The target was a bacterial DUF2835 domain-containing protein.

Target sequence: MDNRLTLKLAIDTKEAMRYYRGEVLAVWAVAENGQSVQFPASHLRQYIDQQGVHGRFSLVFDSQFKLRKLERLSD

Starting antibody Fv, with the heavy chain (HC) and light chain (LC) each numbered sequentially: VH: QVQLQESGPGLVKPSETLSLTCAVSGYSISSDFNWGWIRQPPGKGLEWIGSIIFGEGTYYNPSLKSRVTISVDTSKNQFSLKLSSVTAADTAVYYCAGWKMPSASYANWGQGTLVTVSS VL: QSVLTQPPSVSAAPGQKVTISCSGSSSNIGRYFVSWYQQLPGTAPKKLIYDNNRRASGIPDRFSGSKSGTSATLGITGLQTGDEADYYCGTLESSEIWVFGGGTKLEIK

Structure prediction before any mutation:
């Protein structure tokens, strides 16, 4: 069974491009349950668009808490 | 139960390179964890040196960046610190510490090892 | 000369209460969550509080944390002689850079 944290991301274009260009390699965010998290910015790359990165996402971890993926949520 | 243990020479001559290794047990170092080095000069406070997120990159205290290299050896489940061109000001207890995901705070610490820089 | 300022020392009698402050700026405490660490004499630091006010596993509820604006506070009630230690706040200065406060020595009289 996967462990999950839900994030609401609202990253503007300037900050997203810094992740894309490799100027900042880690993202810090607060999950919807109030817990802080740091995760690799490389997981954001597929979600960067002209508005940056927006929406609700799930950080998915395996049973040993190794990060498996960042996954966009419906609705 | 994650355990961290520092090892390396306790005495280093000025201008040489300080080299330490942190052995990690109970957990794989190949995760996306933040693995850090912190030092404490005798009688003084904690100073963060830098960290590595495996597979991504290293982050260093700007005041030390020109002299510091942090690296990982996955076959030994270890990560390492090299600090070049040392002076007496680099005498300190050196700790390794782990930042277990998802939390964004150091949770697991080694016992620390004193490194003295002296001629 | 830490970017996070703590009083150098505080003292109190057994059974009493103390607070330890940690003052920062909008770039650190104002933006990121704060942790607190206890360092008993001759030992490594141990996490007490994380995410501003959450207690680490095994930490009794007489330890508490809070944050307001660019400042954070560690509270300790029911002081015991075993609480005599150095206390450090810690947080991020950016999504990648960590900083510690200068430390506060708690003396139990």
């Amino acid at each position: 069974m996967d462990n999950r944290l839900t994030l609401k991301l609202a990253i503007d274009t300037k900050e997203a491009m810094r992740y894309y260009r490799g100027e900042v390699l880690a993202v810090w965010a607060v999950a919807e349950n109030g817990q802080s998290v740091q995760f690799p910015a490389s997981h954001l790359r597929q979600y960067i668009d002209q508005q940056g990165v927006h929406g609700r996402f799930s950080l998915v971890f395996d049973s040993q808490f190794k990060l498996r993926k960042l996954e966009r949520l419906s609705d | 139960q994650v355990q961290l243990q520092e090892s390396g020479p306790g005495l280093v001559k000025p201008s040489e390179t300080l080299s330490l290794t942190c052995a990690v047990s109970g957990y794989s170092i190949s995760s996306d964890f933040n693995w850090g080095w912190i030092r404490q000069p005798p009688g003084k406070g904690l100073e963060w040196i830098g960290s590595i997120i495996f597979g991504e990159g290293t982050y260093y205290n700007p005041s030390l960046k020109s002299r510091v290299t942090i690296s990982v050896d996955t076959s030994k489940n270890q990560f390492s610190l090299k600090l070049s061109s040392v002076t007496a000001a680099d005498t300190a207890v050196y700790y390794c510490a782990g930042w277990k995901m998802p939390s964004a705070s150091y949770a697991n610490w080694g016992q620390g090892t004193l490194v003295t820089v002296s001629s | 000369q830490s970017v996070l300022t703590q009083p150098p020392s505080v003292s109190a009698a057994p059974g009493q209460k103390v607070t330890i402050s940690c003052s920062g700026s909008s770039s650190n405490i104002g933006r990121y969550f704060v942790s607190w660490y206890q360092q008993l004499p001759g030992t490594a630091p141990k996490k007490l509080i994380y995410d501003n006010n959450r207690r680490a596993s095994g930490i009794p509820d007489r330890f508490s944390g809070s944050k307001s604006g660019t400042s954070a506070t560690l509270g300790i009630t029911g002081l015991q002689t075993g609480d005599e230690a150095d206390y450090y706040c810690g947080t991020l200065e950016s999504s990648e850079i960590w900083v510690f406060g200068g430390g506060t020595k708690l003396e139990i009289k």

All structures and binding effects described here were predicted by computation, and none was measured.

The first variant changed HC serine 30 to aspartate and HC alanine 104 to leucine. Ser30, in CDR-H1, had grazed target Lys66, while Ala104, in CDR-H3, had rested against target Val37. Predicted binding moved sharply downward, so the starting design remained the running best. No reliable pose emerged. Leucine may have been too bulky beside the target strand, though the aspartate could also have contributed.

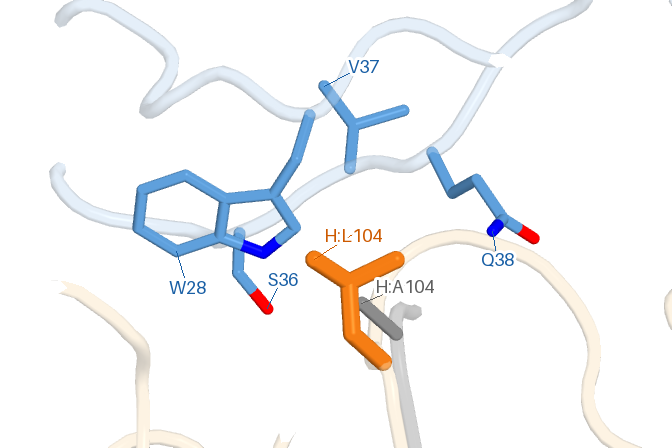
HC alanine 104 to leucine, overlaid on the earlier pose, with the old side chain gray, the new one orange and target Trp28, Ser36, Val37 and Gln38 blue. The close-ups each come from a single predicted structure, whose polar contacts are dashed; the text goes by what most predictions agree on, which may be fewer bonds.

The second variant changed HC asparagine 34 to aspartate and HC alanine 104 to proline. Asn34 had hydrogen-bonded to target Gln38, and Ala104 had contacted target Val37. In the model, the pair probably impaired binding severely, and it was dropped. The antibody could not be placed with confidence. Aspartate lacks asparagine's hydrogen-bond donor, and proline restricts the backbone, so either might have upset the fit.

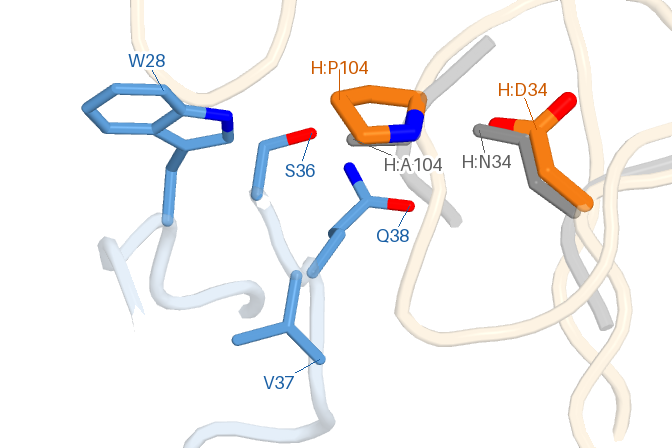
HC alanine 104 to proline and HC asparagine 34 to aspartate, overlaid on the earlier pose near target Trp28, Ser36, Val37 and Gln38.

Next came HC alanine 104 to asparagine and LC phenylalanine 33 to glutamine. Ala104 had met target Val37, and Phe33, in CDR-L1, had lain against target Trp28, Val30 and Ser36. Adding these edits was expected to make binding much weaker, and neither was kept. The pose was uncertain. Both put polar amides against largely nonpolar surface, where burying them was likely to be costly.

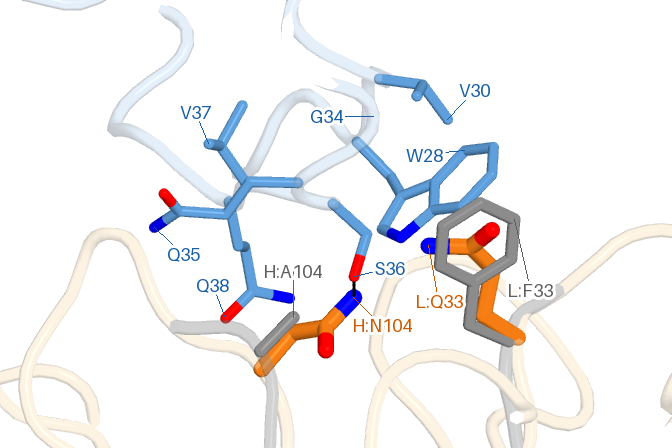
LC phenylalanine 33 to glutamine and HC alanine 104 to asparagine, near target Trp28, Val30, Ser36 and Val37.

The fourth variant changed HC aspartate 32 to tyrosine and HC serine 103 to arginine. Asp32 had sat against target Pro40 and Leu67, while Ser103 had brushed target Gln35 and Ser36. It behaved in the prediction as a badly compromised binder and was set aside. With no dependable pose, crowding by one or both larger side chains was only a plausible explanation.

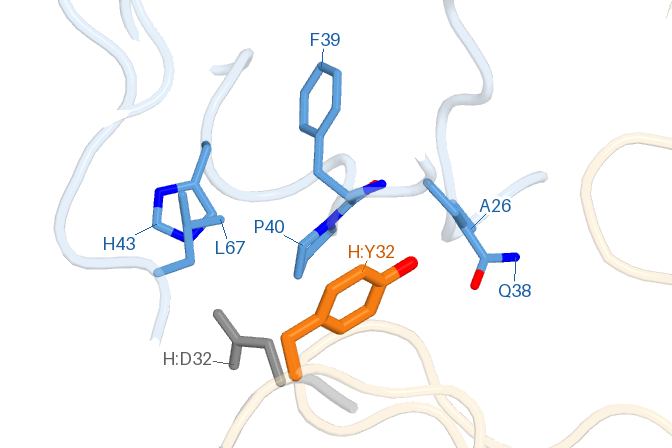
HC aspartate 32 to tyrosine, overlaid on the earlier pose near target Phe39, Pro40, His43 and Leu67.

The fifth variant changed HC glycine 57 to asparagine and LC arginine 54 to lysine. Gly57, in CDR-H2, had just reached target Leu25, and Arg54, in CDR-L2, had hydrogen-bonded to the backbone of target Asn33. According to the prediction, the edits made the binder far worse at holding the target, and the starting design stayed ahead. No clear pose formed. Lysine keeps arginine's charge but not its hydrogen-bonding geometry, and the HC loop may have needed glycine's flexibility.

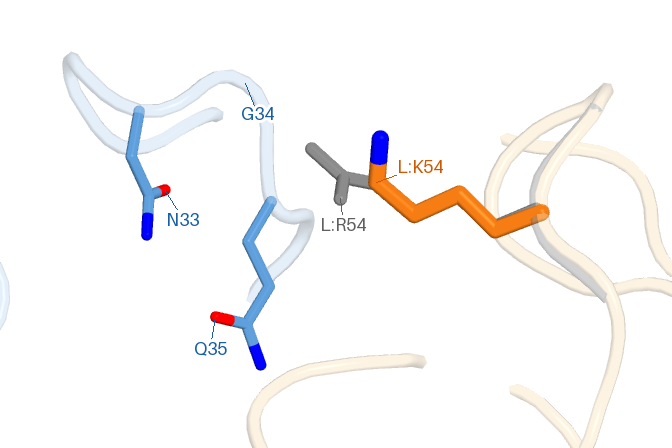
LC arginine 54 to lysine, overlaid on the earlier pose near target Asn33, Gly34 and Gln35.

The sixth variant changed HC serine 103 to threonine and LC serine 95 to asparagine. Ser103 had lightly touched target Gln35 and Ser36. Ser95, in CDR-L3, had hydrogen-bonded to the backbone of target Ala26 and, through its own backbone, to target Gln38. Predicted binding moved upward, and this variant became the running best.

Thr103 kept the same light touch, while Asn95 made no consistent contact. LC Asp51 gained packing against target Ser36, but HC Tyr27 lost its packing with target Gln64, as did HC Asp32 with target Leu67. These contacts did not explain the gain. Threonine favors an extended backbone and may have steadied the loop, but neither edit was tested alone.

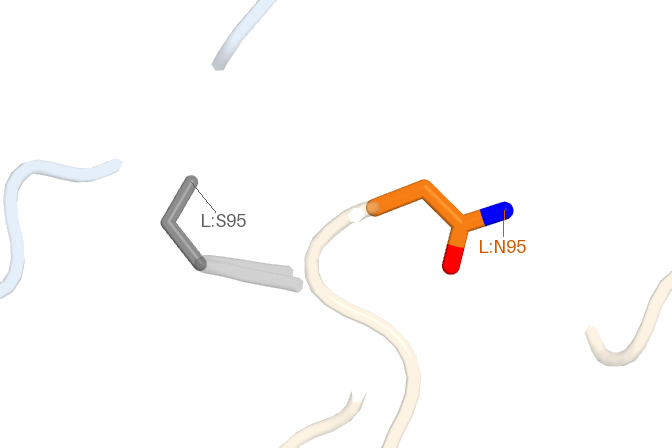
LC serine 95 to asparagine, with the old binder overlaid on the new pose and no target residue near enough to draw.

The seventh variant changed HC tryptophan 99 to tyrosine and LC glutamate 96 to arginine. Trp99 had leaned on target Gln38, and Glu96 on target Val24. The modelled pair probably did great harm to binding and was discarded. No trustworthy pose was found. A smaller ring may have covered Gln38 less well, or the charge reversal may have been unwelcome near target Arg18.

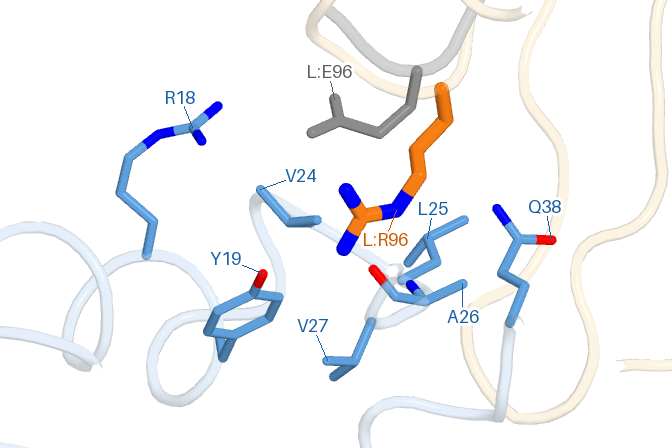
LC glutamate 96 to arginine, overlaid on the earlier pose near target Arg18, Tyr19, Val24 and Leu25.

The eighth variant changed HC phenylalanine 33 to tyrosine and LC glutamate 96 to asparagine. In the running best, Phe33 had covered target Gln38, Phe39 and Pro40, and Glu96 had contacted target Val24. These edits were expected to make binding far weaker and were not retained. The placement was again unresolved. The added hydroxyl may have lacked room, while asparagine gave up glutamate's reach and charge.

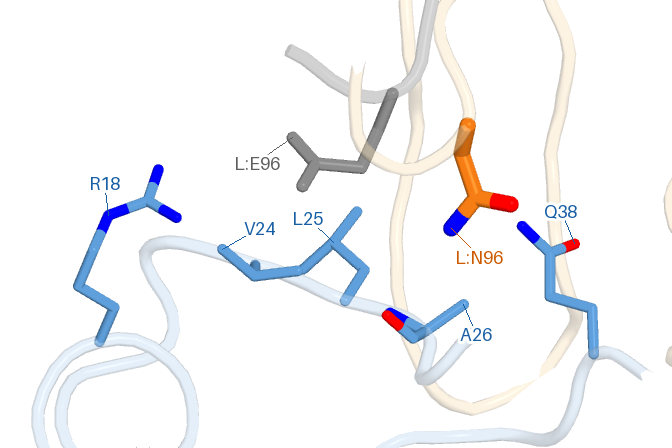
LC glutamate 96 to asparagine, overlaid on the earlier pose near target Arg18, Val24, Leu25 and Ala26.

The ninth variant changed HC threonine 103 to serine and LC glutamate 96 to glycine. Thr103 had skimmed target Gln35 and Ser36, and Glu96 had rested on target Val24. It behaved computationally as a much poorer binder, leaving the running best unchanged. It had no convincing pose. Because the starting design had tolerated serine at HC 103, suspicion fell on losing Glu96, a change shared with the previous two variants.

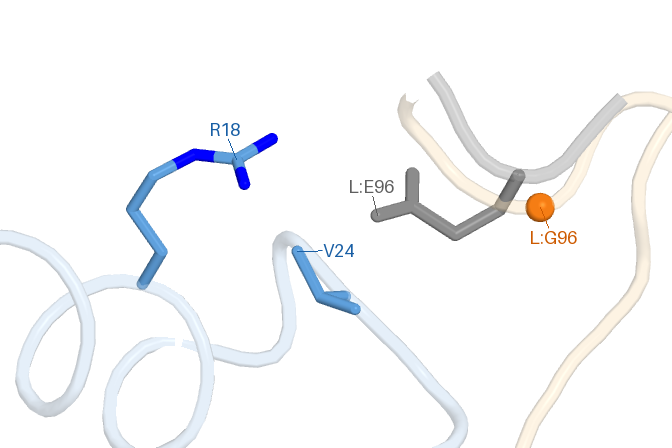
LC glutamate 96 to glycine, overlaid on the earlier pose near target Arg18 and Val24.

The tenth variant changed HC tyrosine 59 to phenylalanine and LC tyrosine 32 to arginine. Tyr59 had packed against target Leu25, and Tyr32 against target Trp28. According to the prediction, the binder became much worse at holding the target, so the pair was dropped. Both new residues kept those partners, although LC Glu96 lost touch with target Val24. Flexible, charged arginine may have been a poor substitute for a ring against tryptophan, even with the contact preserved.

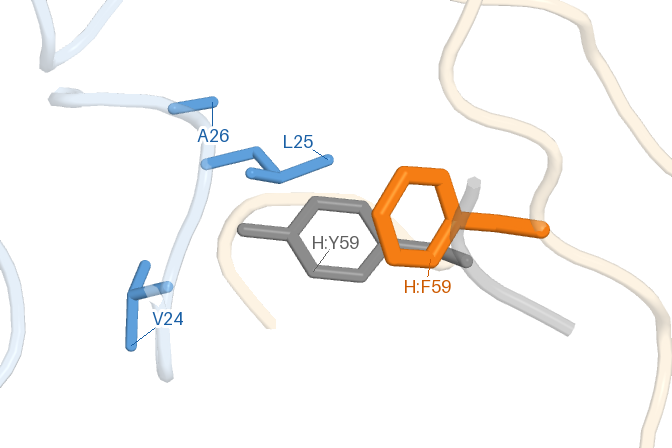
HC tyrosine 59 to phenylalanine, near target Val24, Leu25 and Ala26.

The eleventh variant changed HC glycine 57 to tryptophan and LC aspartate 51 to threonine. Gly57 had grazed target Leu25. Asp51, in CDR-L2, had contacted target Gln35 and hydrogen-bonded to both the backbone and side chain of target Ser36. Predicted binding fell steeply, and neither edit survived. The model settled on no pose. Threonine probably could not reproduce the carboxylate's hydrogen bonds, and tryptophan may have strained the HC loop.

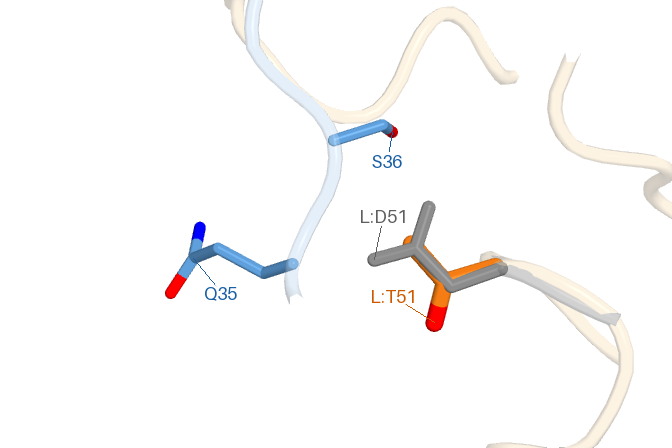
LC aspartate 51 to threonine, overlaid on the earlier pose near target Gln35 and Ser36.

The twelfth variant changed HC phenylalanine 33 to histidine and HC proline 102 to valine. Phe33 had lain across target Gln38, Phe39 and Pro40, while Pro102 had contacted target Leu5, Gln35 and Phe61. The pair probably improved binding, as modelled, and both edits joined the running best.

Val102 kept proline's partners and added target Phe65, whereas His33 only brushed target Gln64 and Phe65. HC Met101 gained a backbone-to-backbone hydrogen bond with target Gln38, and HC Tyr27 and Lys100 packed against target Gln64 and Phe65, respectively. HC Ala104 and LC Asp51 lost packing with target Ser36. Valine may have filled the hydrophobic patch better while letting CDR-H3 pair with the target strand, though its effect was not separated from histidine's.

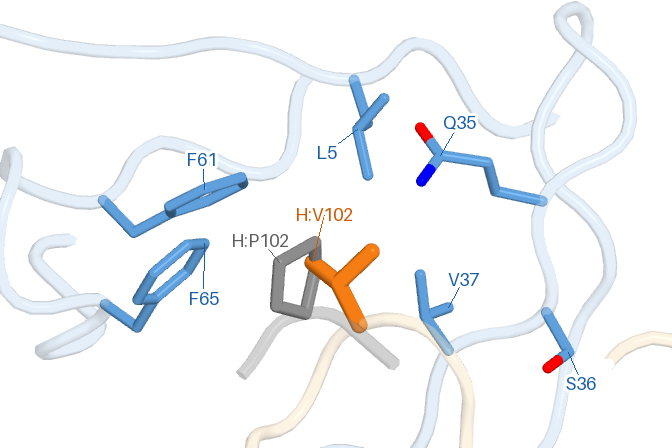
HC proline 102 to valine, near target Leu5, Gln35, Phe61 and Phe65.

The thirteenth variant changed HC methionine 101 to isoleucine and LC aspartate 51 to serine. Besides its backbone bond to target Gln38, Met101 had nestled against target Phe39 and Leu67. Asp51 had hydrogen-bonded to target Ser36. Adding the edits was expected to weaken binding greatly, and they were left behind. No credible pose remained. Branched isoleucine may not have reached where flexible methionine did, and serine, like threonine earlier, removed the carboxylate.

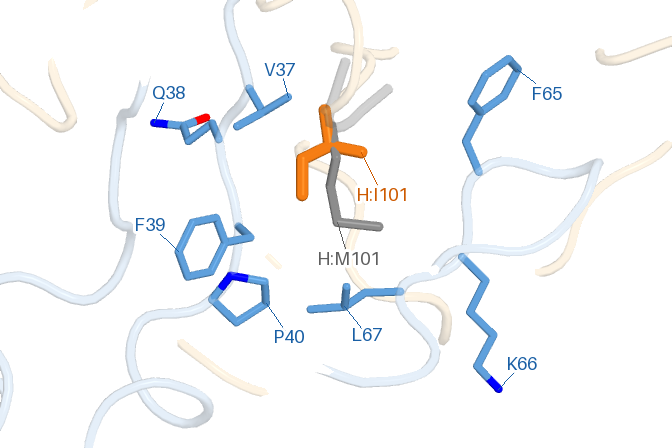
HC methionine 101 to isoleucine, near target Gln38, Phe39, Phe65 and Leu67.

The fourteenth variant changed HC aspartate 32 to histidine and LC arginine 54 to aspartate. Asp32 had touched target Pro40 and Leu67 and hydrogen-bonded to target His43. Arg54 had bonded to the backbone of target Asn33. The variant behaved in the model as a severely weakened binder and was rejected. Its pose was undetermined. A ring may again have crowded HC 32, and aspartate could not donate a hydrogen bond as arginine had.

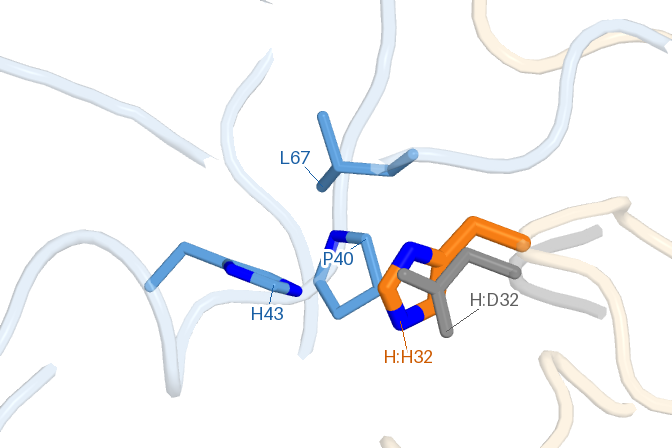
HC aspartate 32 to histidine, overlaid on the earlier pose near target Pro40, His43 and Leu67.

The fifteenth variant changed HC tyrosine 59 to leucine and HC alanine 104 to tyrosine. Tyr59 had packed against target Leu25 and hydrogen-bonded to its backbone, while the backbone of Ala104 had bonded to target Ser36. According to the prediction, the binder held the target far less well, and the running best stood.

Leu59 still met Leu25, but Tyr104 only skimmed target Ser36 and Gln38. LC Glu96 gained a hydrogen bond to the Leu25 backbone. However, HC Trp99 lost its packing with Gln38, and HC Thr103 lost its backbone pairing with Ser36. The large ring may have pried CDR-H3 off the strand, consistent with the other replacements of Ala104.

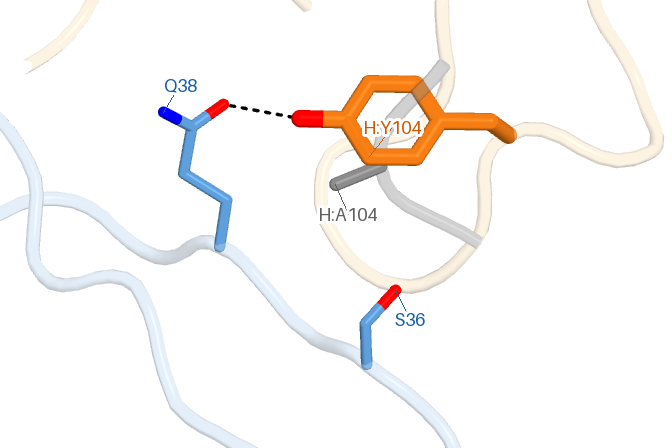
HC alanine 104 to tyrosine, with the old binder overlaid on the new pose near target Ser36 and Gln38.

The sixteenth variant changed HC aspartate 32 to asparagine and HC tyrosine 59 to phenylalanine. Asp32 had contacted target Pro40, Leu67 and His43, and Tyr59 had both packed against and hydrogen-bonded to target Leu25. Predicted binding rose, and both edits were carried forward.

Asn32 had no lasting target contact, and Phe59 kept only the packing. HC His33 now hydrogen-bonded to the backbone and side chain of target Gln38 and packed against target Phe39. HC Asn34 lost its bond to Gln38, and HC Ala104 its bond to target Ser36. Removing a charge without adding bulk may have let His33 settle, though neither edit could be credited alone. Phe59's presence here also suggested that LC Arg32 had been the tenth variant's liability.

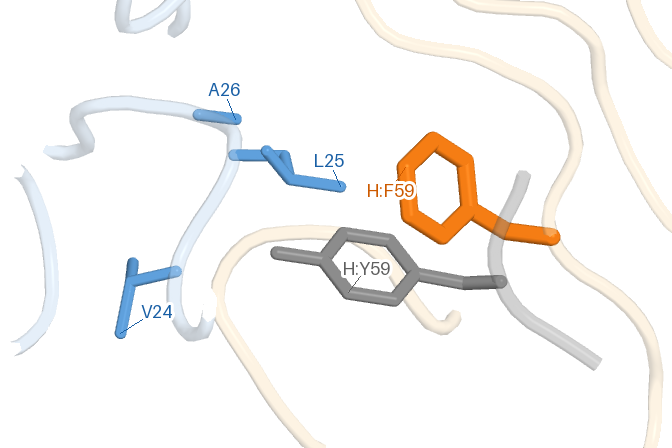
HC tyrosine 59 to phenylalanine, beside target Val24, Leu25 and Ala26.

This last variant was the best overall, with a confidently modelled interface and far better predicted binding than the start. It carried HC Asn32, His33, Phe59, Val102 and Thr103, together with LC Asn95.

Final sequence: VH: QVQLQESGPGLVKPSETLSLTCAVSGYSISSNHNWGWIRQPPGKGLEWIGSIIFGEGTFYNPSLKSRVTISVDTSKNQFSLKLSSVTAADTAVYYCAGWKMVTASYANWGQGTLVTVSS VL: QSVLTQPPSVSAAPGQKVTISCSGSSSNIGRYFVSWYQQLPGTAPKKLIYDNNRRASGIPDRFSGSKSGTSATLGITGLQTGDEADYYCGTLESNEIWVFGGGTKLEIK

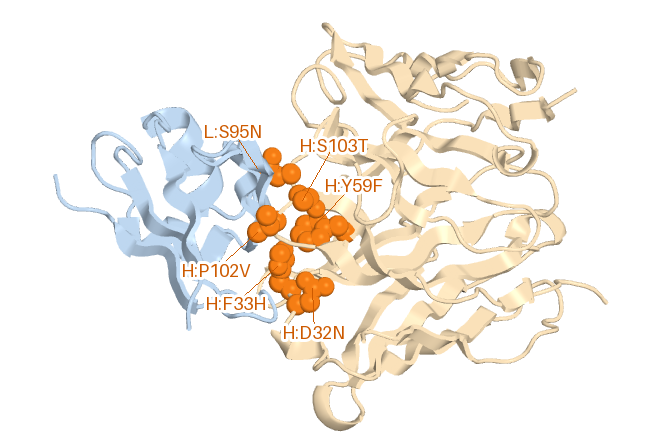
The final complex, with the target pale blue, the binder pale orange and the side chains that differ from the start as orange spheres.

The predictions favored a CDR-H3 laid along the target strand, with HC Met101 and Thr103 pairing through their backbones with target Gln38 and Ser36. They favored a flexible hydrophobic side chain at HC 101 against target Phe39, Leu59, Phe61 and Leu67, a compact branched one at HC 102 against target Leu5, Phe61 and Phe65, and a small alanine at HC 104. Rings suited LC 32 and 33 against target Trp28, and HC 59 against target Leu25.

Polar groups completed the final model. HC His33 and Trp99 hydrogen-bonded to target Gln38, and LC Asp51 to target Ser36. LC Asn95 now reached target Tyr19, Ala26 and Gln38, and LC Glu96 bonded to the backbone of target Leu25 and Ala26. HC Glu56, never edited, bonded to target Ala41 and Ser42 and formed a salt bridge with target Arg45.

The predictions disfavored variants with more bulk at HC 104, a ring at HC 32, polar replacements for the LC rings, or loss of HC Gly57 or LC Asp51, Arg54 or Glu96. Since every variant carried two edits, these preferences remained inferences, best supported where several different replacements pointed the same way.